# A nanobody against a RelE/ParE family toxin

The site on this toxin posed a problem of mixed chemistry. Charged side chains, which are costly to take out of water, lay beside nonpolar ones across a surface of strands, loops and helices, and a binder had to accommodate both kinds at once. The target was a type II toxin-antitoxin system RelE/ParE family toxin from Candidatus Pacearchaeota, possibly a single domain of it, and the binder was a nanobody (VHH). All structures and binding effects described here were computed, and none was measured.

Target sequence: MRILKPSEVVFAEDQIENDFNKLNNKEDIKKGILRAIEDIKQNAFCGIPIPKRLFPKEYVQKYQINNLWKYDLPDGWRLIYSLKTPSKIQILAIILEWFDHKEYERRFHYH

Starting nanobody: DVQLVESGGGLVQPGGSLRLSCAASGRTFSKYITGWFRQAPGKAREFVVAIYRSIIFDDAVSLEGRFTISRDNAKNTVYLQINSLRPEDTAVYYCASTRRSIVLLNLGPSRFDYWGQGTLVTVSS

Computed backbone of the complex, before any changes:
Amino acid sequence: MRILKPSEVVFAEDQIENDFNKLNNKEDIKKGILRAIEDIKQNAFCGIPIPKRLFPKEYVQKYQINNLWKYDLPDGWRLIYSLKTPSKIQILAIILEWFDHKEYERRFHYH
Amino acid sequence: DVQLVESGGGLVQPGGSLRLSCAASGRTFSKYITGWFRQAPGKAREFVVAIYRSIIFDDAVSLEGRFTISRDNAKNTVYLQINSLRPEDTAVYYCASTRRSIVLLNLGPSRFDYWGQGTLVTVSS
């Protein structure tokens, strides 16, 4: 039996949403984020969970989150999101950032 | 600033229904979390339900699905439909609003910046 956990997808802050809207519609990164949003809407667990030991402290402090997920984008970029349950029947997926492979390793202690 | 005005409270029979309204003035609702709290006599103010865009924040088990929140952006108004009213629903119902912090699932009274004056709901028995 297939288990799907659909979600509502939002950006964590107005500025992050503005940054997304400013991306050129023809860029592979914007197309990749749009696909990620659609996939996450259909299944909140479609990404890869990030181990808690790797969480940047600023994410935990700023967003009061206890889970992080990555979704692979073109050209080694990654989209970072977190899941919350605002009600018993709803999952909220919160897009935090997207960045390239070098920035991801710098932020997430992959040595 | 946002100003909130509740209306629709009153005296109802057990099993009845009531629709509360919260009209907002000033800024647009789309960037705010807006919701309802209630305070029964001698009790702490407690969270009932809130809405942000299409996202509903609630405790549906404890409220047994009897409370439905909705929003009319054109009228800058949030509604609370209360069905199957019980004597324990007797309280002053407050509309409250705060600028978005969508990562906060703990929506206690201290998280809300703007409050209405409250509207009394009395369920007689």
């Amino acid at each position: 039996m297939r288990i799907l956990k659909p979600s509502e997808v939002v950006f964590a802050e107005d500025q992050i949403e503005n940054d997304f809207n400013k991306l050129n519609n023809k860029e592979d990164i914007k197309k990749g984020i749009l696909r990620a949003i659609e996939d996450i809407k259909q299944n909140a667990f479609c990404g890869i969970p990030i181990p808690k030991r790797l969480f940047p402290k600023e994410y935990v402090q700023k967003y009061q989150i206890n889970n992080l997920w990555k979704y692979d984008l073109p050209d080694g970029w990654r989209l970072i999101y977190s899941l919350k349950t605002p009600s018993k029947i709803q999952i909220l997926a919160i897009i935090l950032e997207w960045f390239d492979h070098k920035e991801y390793e710098r932020r997430f202690h992959y040595h | 600033d946002v100003q909130l005005v509740e209306s629709g409270g009153g005296l109802v029979q057990p099993g009845g229904s009531l629709r509360l309204s919260c009209a907002a003035s000033g800024r647009t609702f789309s960037k705010y979390i807006t919701g309802w709290f209630r305070q029964a006599p001698g009790k702490a103010r407690e969270f009932v339900v809130a809405i942000y865009r299409s996202i509903i924040f609630d405790d549906a088990v404890s409220l047994e699905g009897r409370f439905t929140i909705s929003r009319d952006n054109a009228k800058n108004t949030v509604y609370l439909q209360i069905n199957s009213l019980r004597p324990e629903d007797t309280a002053v119902y407050y509309c409250a609003s705060t600028r978005r912090s969508i990562v906060l699932l703990n929506l206690g009274p201290s998280r809300f910046d703007y409050w209405g004056q409250g509207t009394l709901v009395t369920v007689s028995s």

Residues are numbered sequentially along each chain, without an antibody numbering scheme. In the starting model, the binder's CDR2 lay against target Glu8, Pro86, Gln90 and Leu92, with binder Arg53 forming a salt bridge to Glu17. In CDR3, Arg99 and Arg100 paired with target Asp14, while Val103 and Leu105 met target Lys84. Every substitution was in the nanobody, and each trial was built on and compared with the best design so far, called the parent sequence.

## Trial 1: Ser101Gly/Ile102Arg/Val103Ala

With Ser101Gly/Ile102Arg/Val103Ala in CDR3, predicted affinity fell sharply. In the parent sequence, Ser101 had no lasting contact and Ile102 only grazed target Ala12, but Val103 lay against target Ile94 and hydrogen-bonded through its backbone to Lys84. The variant could not be placed reliably. Trimming the valine may have cost nonpolar contact, though its effect could not be separated from the others.

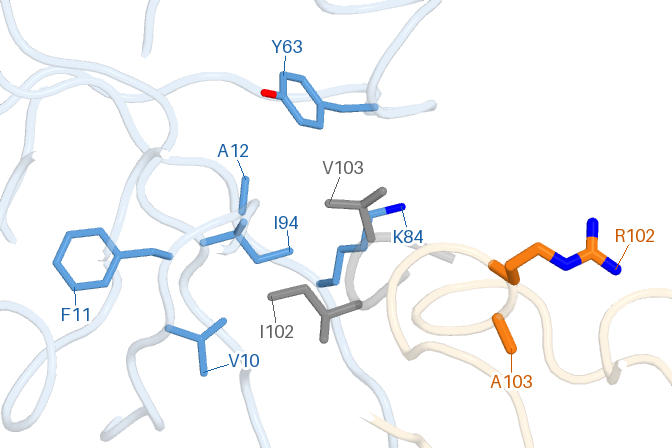
Ile102Arg and Val103Ala near target Ala12, Lys84 and Ile94, with old side chains in gray, new ones in orange and target residues in blue. Only one of the repeated predictions is pictured each time, with dashes for its possible hydrogen bonds; only those that persist from model to model count as bonds in the text.

## Trial 2: Ile102Arg

Ile102Arg alone made the modelled interaction much weaker. No dependable binding geometry remained, so this substitution was sufficient for a large loss. The isoleucine's faint contact with target Ala12 hardly explained that; perhaps a long, charged side chain was difficult to fit into this version of the loop.

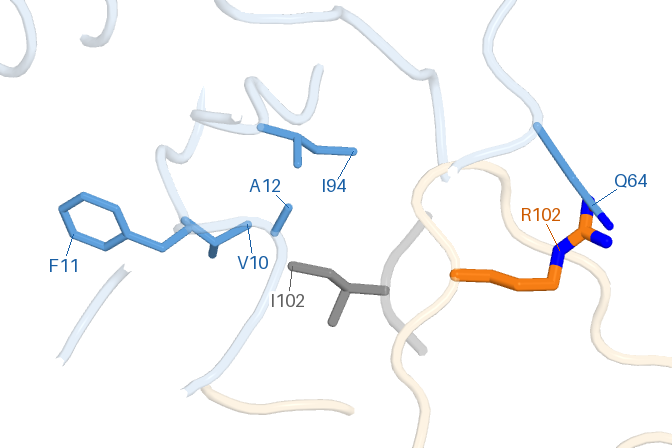
Ile102Arg with target Val10, Phe11, Ala12, Gln64 and Ile94.

## Trial 3: Ser101Gly/Ile102Arg

Ser101Gly/Ile102Arg also brought a large fall in predicted affinity. Glycine gives a backbone more freedom, but it did not compensate for the neighbouring arginine, and the complex was again poorly defined. The starting design remained the parent sequence.

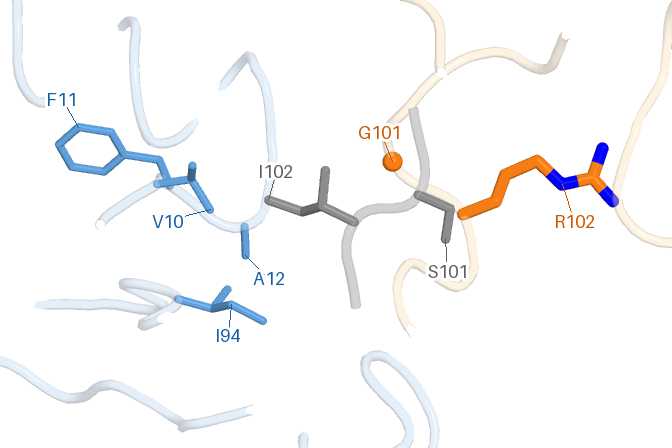
Ser101Gly and Ile102Arg with target Val10, Phe11, Ala12 and Ile94.

## Trial 4: Thr28Ser/Ile33Val/Leu105Phe

Thr28Ser/Ile33Val/Leu105Phe strengthened the modelled interaction and became the parent sequence. The CDR1 positions, 28 and 33, had no persistent target contact before or after. In CDR3, Leu105 had rested against target Lys84, whereas Phe105 reached Ala12, Tyr63, Ile65, Ile94 and Leu96 and made a backbone hydrogen bond to Lys84.

A broad aromatic ring suits such a cluster of largely nonpolar side chains. It was the likeliest source of the gain, although it was not tested alone. Binder Ser54 lost its hydrogen bond to target Glu8 in the process.

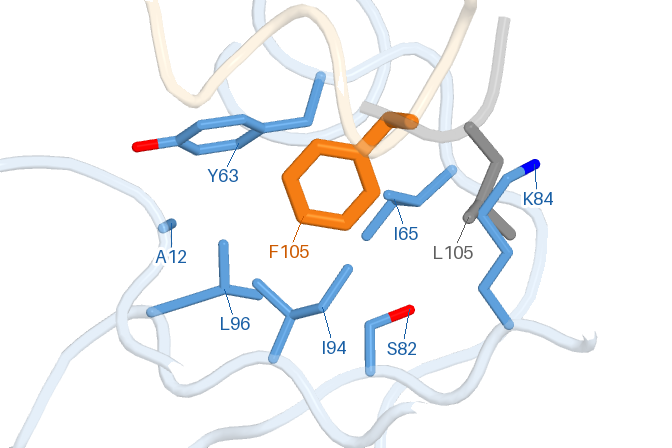
Leu105Phe among target Ala12, Tyr63, Ile65, Lys84, Ile94 and Leu96.

## Trial 5: Ile56Thr/Ser101Gly/Ile102Asp

For Ile56Thr/Ser101Gly/Ile102Asp, predicted affinity dropped steeply. In the parent sequence, Ile56 of CDR2 made a backbone hydrogen bond to target Gln90, Ser101 brushed Ala12 and Glu13, and Ile102 now leaned on Lys62 and Tyr63. The variant had no trustworthy placement. Aspartate may have been too costly to desolvate where the isoleucine had sat, but the three substitutions could not be disentangled.

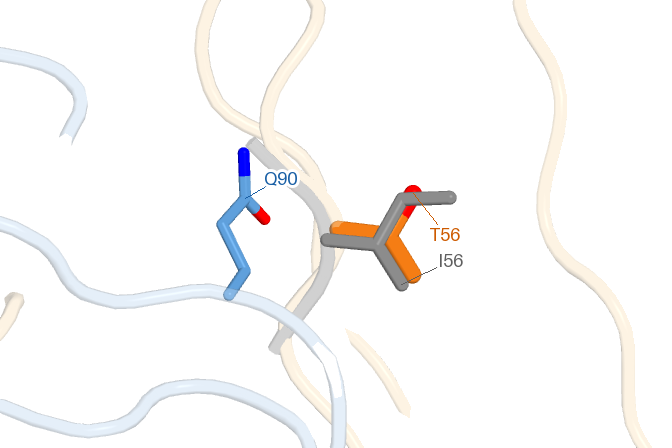
Ile56Thr beside target Gln90.

## Trial 6: Ser54Asp/Ile102Gly

Predicted affinity rose with Ser54Asp/Ile102Gly, and both substitutions were carried forward. Ser54 in CDR2 had only skimmed target Glu8 and Gln90, and the aspartate found no regular partner. Gly102 gave up the isoleucine's packing against Lys62 and Tyr63, keeping just a trace of contact with the tyrosine, while binder Phe105 gained contact with target Ser82.

The contacts at the substituted positions did not explain the gain. Removing a branched side chain may have let CDR3 settle more comfortably, though a contribution from Asp54 could not be excluded.

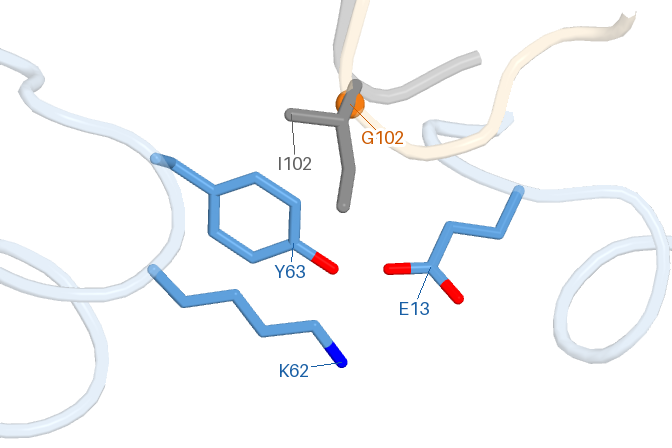
Ile102Gly with target Glu13, Lys62 and Tyr63.

## Trial 7: Tyr52Pro/Arg53Asn/Phe57Trp

The CDR2 substitutions Tyr52Pro/Arg53Asn/Phe57Trp greatly weakened the modelled interaction. Tyr52 had covered target Val10, Arg53 had paired with Glu17, and Phe57 had fitted against Lys84, Pro86 and Leu92. No convincing complex emerged for the variant. Proline restricts the backbone, asparagine cannot form a salt bridge, and tryptophan needs more room than phenylalanine, so any of them could have contributed.

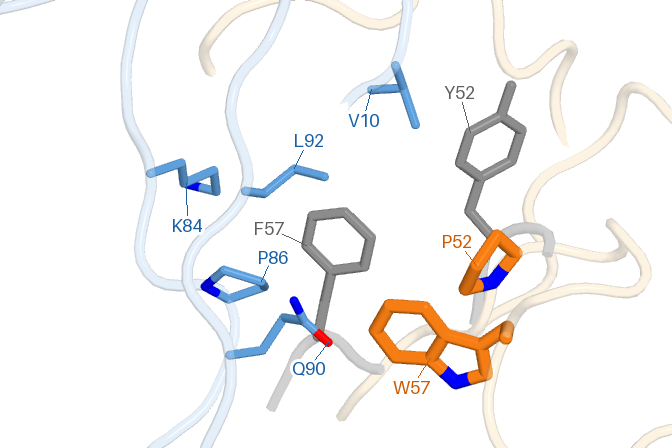
Tyr52Pro and Phe57Trp with target Val10, Lys84, Pro86 and Leu92.

## Trial 8: Arg53Gln/Arg100Tyr/Arg111Lys

Arg53Gln/Arg100Tyr/Arg111Lys lowered predicted affinity by a wide margin and left the binder's position uncertain. Of these arginines, only Arg53 had a firm partner in this parent sequence, target Glu17. In CDR3, Arg100 had no stable contact and Arg111 lay at the fringe of Lys62 and Gln64. Losing the salt bridge, along with positive charge near an acidic stretch of the target, was a plausible cause.

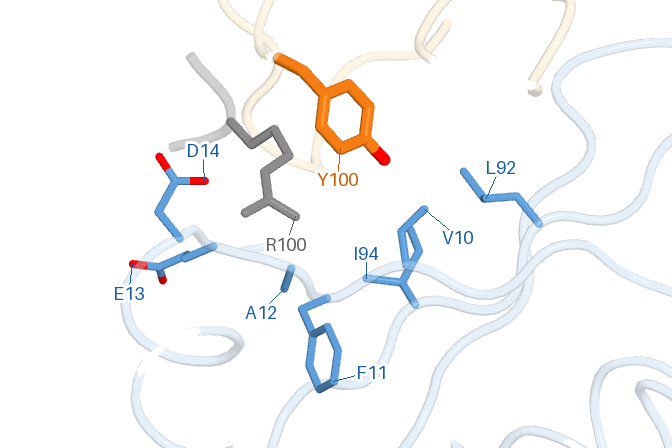
Arg100Tyr near target Phe11, Ala12, Glu13 and Asp14.

## Trial 9: Phe105Val/Arg111His

After Phe105Val/Arg111His, the modelled interaction was far weaker. Phe105 had spanned target Tyr63, Ile65, Ser82, Ile94 and Leu96, while Arg111 had been peripheral. The variant gave no reliable arrangement to inspect, but valine is short and branches close to the backbone, so it probably could not fill the space the ring had occupied.

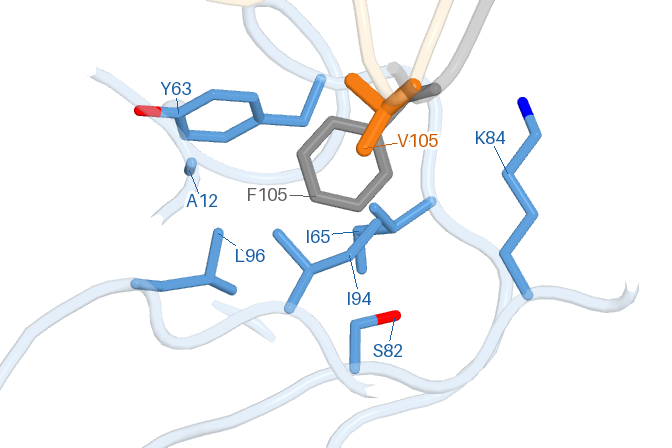
Phe105Val with target Tyr63, Ile65, Ser82, Ile94 and Leu96.

## Trial 10: Arg53Lys/Gly102Arg

Arg53Lys/Gly102Arg reduced predicted affinity. Lys53 kept the positive charge but lost the salt bridge to target Glu17, suggesting that arginine's reach and broad guanidinium group mattered. Arg102 found no lasting partner where glycine had grazed Tyr63, although this time the complex remained defined.

Elsewhere, binder Ile56 gained a hydrogen bond to Gln90, Arg100 one to the backbone of Glu13, and Leu104 a contact with Val10. Against that, Phe57 lost Lys84 and Phe105 lost Ser82. The new contacts evidently did not make up the deficit.

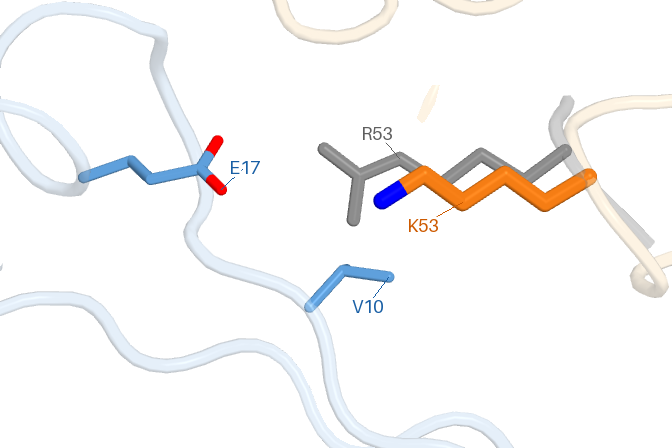
Arg53Lys with target Val10 and Glu17.

## Trial 11: Ile56Lys/Phe57Leu/Asp58Gln

With Ile56Lys/Phe57Leu/Asp58Gln, the modelled interaction weakened. Lys56 made a backbone hydrogen bond to target Gln90, where the isoleucine had only brushed Pro86 and Ser87. However, Leu57 kept Pro86 while losing Lys84 and Leu92, and Gln58 lost both the main-chain hydrogen bond to Pro86 and the close fit against Ser87. Binder Ile55 also slipped off Pro86. The pattern suggested that CDR2 had loosened its hold on this target loop.

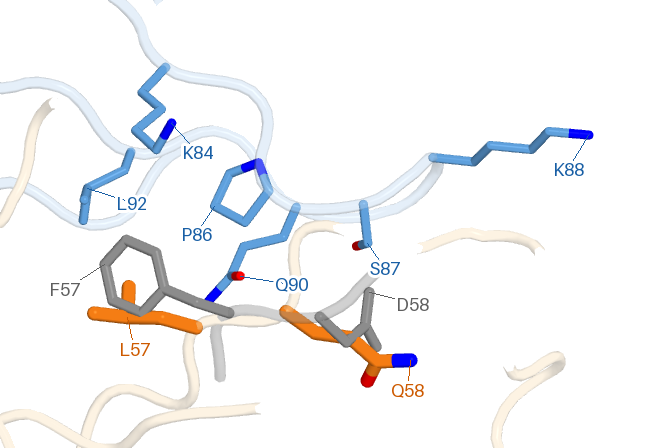
Phe57Leu and Asp58Gln near target Lys84, Pro86, Ser87 and Leu92.

## Trial 12: Ser101Gly

Ser101Gly by itself raised predicted affinity, giving a new parent sequence. The serine had made no consistent contact, but the glycine formed a main-chain hydrogen bond with target Ala12. Next to it, binder Arg100 came to lie against Ala12, Glu13 and Glu17.

With glycines at both 101 and 102, CDR3 could probably follow the target backbone more closely. The same substitution had appeared in earlier weakened variants, always beside a charged residue at 102, so its value was either masked there or dependent on the surrounding sequence.

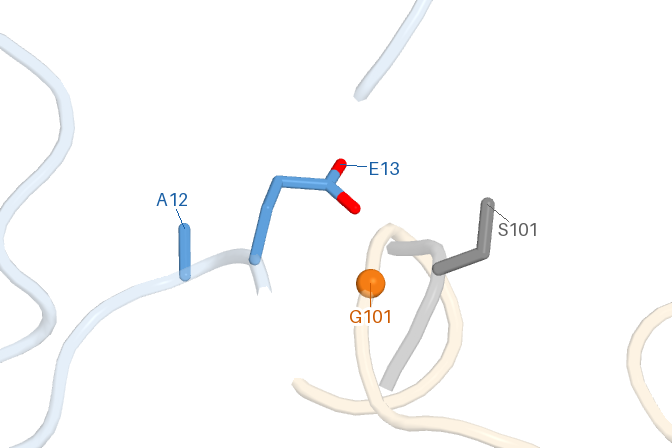
Ser101Gly beside target Ala12 and Glu13.

## Trial 13: Lys31Asp/Arg99Phe/Phe105Met

Lys31Asp/Arg99Phe/Phe105Met caused a large drop in predicted affinity, and no well-defined complex was found. Lys31 in CDR1 had not engaged the target, but Arg99 had formed a salt bridge with Asp14 that phenylalanine cannot make. Methionine at 105 kept nonpolar character without the flat, rigid ring that had lain among target Tyr63, Ile65 and their neighbours. Either CDR3 substitution could have been responsible.

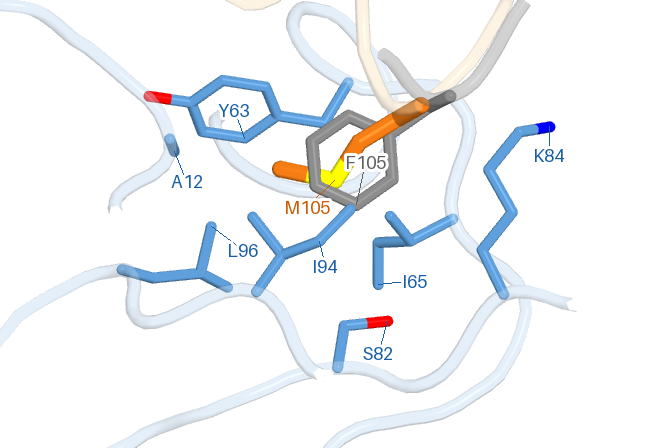
Phe105Met among target Tyr63, Ile65, Lys84, Ile94 and Leu96.

## Trial 14: Asp54Asn/Gly101Ala

Asp54Asn/Gly101Ala left the modelled interaction much weaker. Locally, little changed: residue 54 still skimmed target Gln90, and Ala101 kept the main-chain hydrogen bond to Ala12. Binder Gly102 and Leu104 even gained backbone hydrogen bonds to Ala12 and Lys84, respectively, and Tyr52 reached Leu92.

However, binder Phe57 lost Leu92, Asp58 lost its bond to Pro86, and Arg100 lost its bond to the backbone of Phe11. The added methyl group may have shifted the binder, but Asn54 was not tested separately, and this exchange of contacts did not readily explain so large a loss.

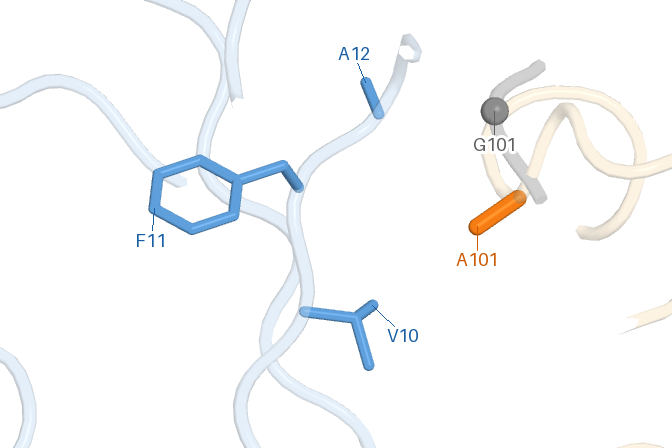
Gly101Ala with target Val10, Phe11 and Ala12.

## Trial 15: Ile56Val

Under Ile56Val, predicted affinity was essentially unchanged, and the parent sequence was kept. Isoleucine had made only glancing contact with target Pro86, Ser87 and Gln90, and valine still brushed Pro86 and Ser87. At this edge of the interface, the extra carbon apparently contributed little.

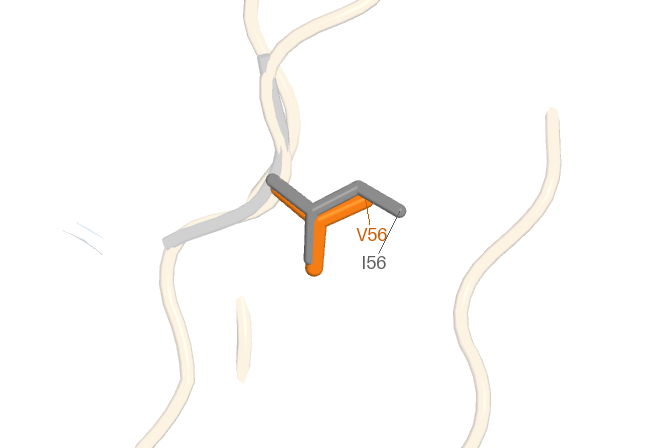
Ile56Val, with no target residue near enough to be drawn.

## Trial 16: Asp58Pro/Phe105Tyr/Arg111Pro

Asp58Pro/Phe105Tyr/Arg111Pro severely weakened the modelled interaction, leaving no credible binding geometry. Proline lacks an amide hydrogen and could have disrupted the main-chain pairing of residue 58 with target Pro86. Tyrosine kept the ring at 105 but added a hydroxyl that may have gone unsatisfied near target Ile65, Ile94 and Leu96. Although Arg111 had little contact, a proline there could also have distorted CDR3, so tyrosine could not be judged on its own.

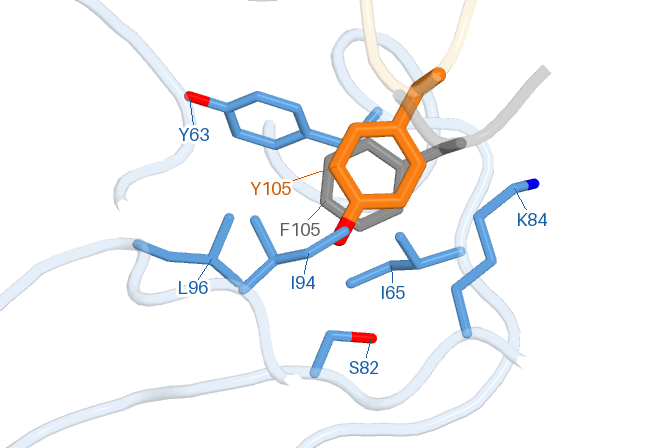
Phe105Tyr with target Tyr63, Ile65, Ser82, Ile94 and Leu96.

## Trial 17: Leu104Glu/Phe105Asn

Predicted affinity fell heavily with Leu104Glu/Phe105Asn. Leu104 had rested on target Ile94, and Phe105 had covered the nonpolar cluster that includes it. The variant could not be positioned with any certainty. A carboxylate and a small amide are both costly to bury against hydrocarbon, which probably accounted for the loss.

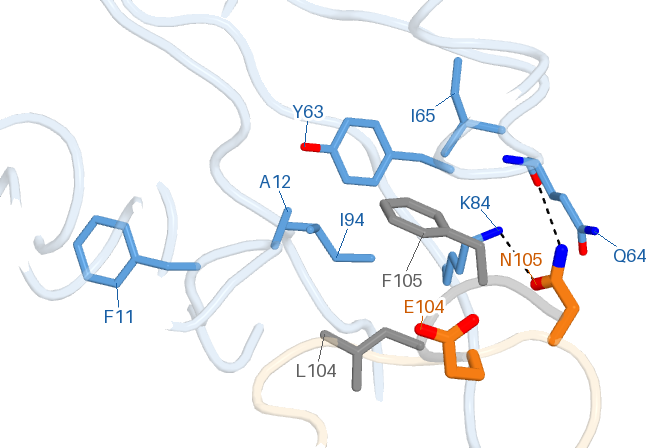
Leu104Glu and Phe105Asn near target Tyr63, Ile65, Lys84 and Ile94.

## The resulting design

The best design was the parent sequence established in trial 12, which carried Thr28Ser/Ile33Val/Ser54Asp/Ser101Gly/Ile102Gly/Leu105Phe. Its predicted affinity was far higher than that of the starting nanobody, and its interface was modelled with confidence.

Final nanobody: DVQLVESGGGLVQPGGSLRLSCAASGRSFSKYVTGWFRQAPGKAREFVVAIYRDIIFDDAVSLEGRFTISRDNAKNTVYLQINSLRPEDTAVYYCASTRRGGVLFNLGPSRFDYWGQGTLVTVSS

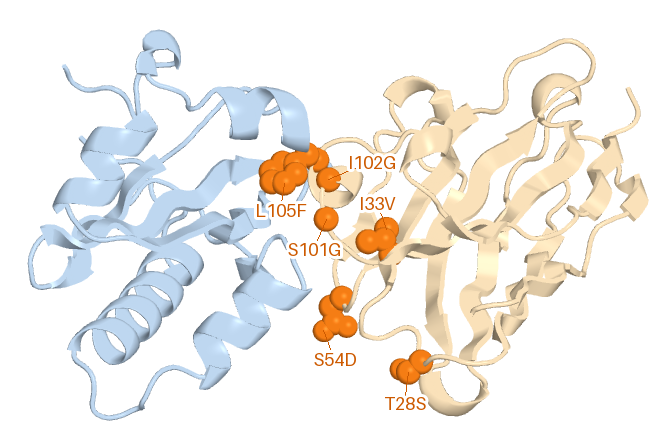
The whole final complex, with the target in pale blue, the binder in pale orange and the side chains that differ from the start as orange spheres.

## What this target wants from a binder

The predictions favored a nonpolar anchor in CDR3, with binder Phe105 against target Tyr63, Ile65, Ser82, Ile94 and Leu96, and Leu104 beside it on Ile94. Hydrogen bonds from the backbone of Phe105 to Lys84 and from Asn106 to the backbone of Tyr63 bordered this patch. Just upstream, they favored glycines at binder positions 101 and 102, with Gly101 bonded to the main chain of target Ala12.

Along the target's acidic stretch, the favored side chain was arginine. Binder Arg53 paired with Glu17, Arg99 with Asp14, and Arg100 with both while also bonding to the backbone of Phe11. In CDR2, the models favored aromatic or branched nonpolar groups: Tyr52 on target Val10, and Ile55 and Phe57 around Pro86 and Leu92, with the backbone of Asp58 paired to Pro86. Position 56 tolerated valine as well as isoleucine.

The predictions argued against charge at 102, smaller or more polar residues at 105, polar replacement of Leu104, loss of the salt-bridging arginines, and proline in the contacting loops. Most of those warnings came from combined substitutions and so remained inferences. Only the penalty for Ile102Arg, the benefit of Ser101Gly and the neutrality of Ile56Val were isolated, each in its own parent sequence.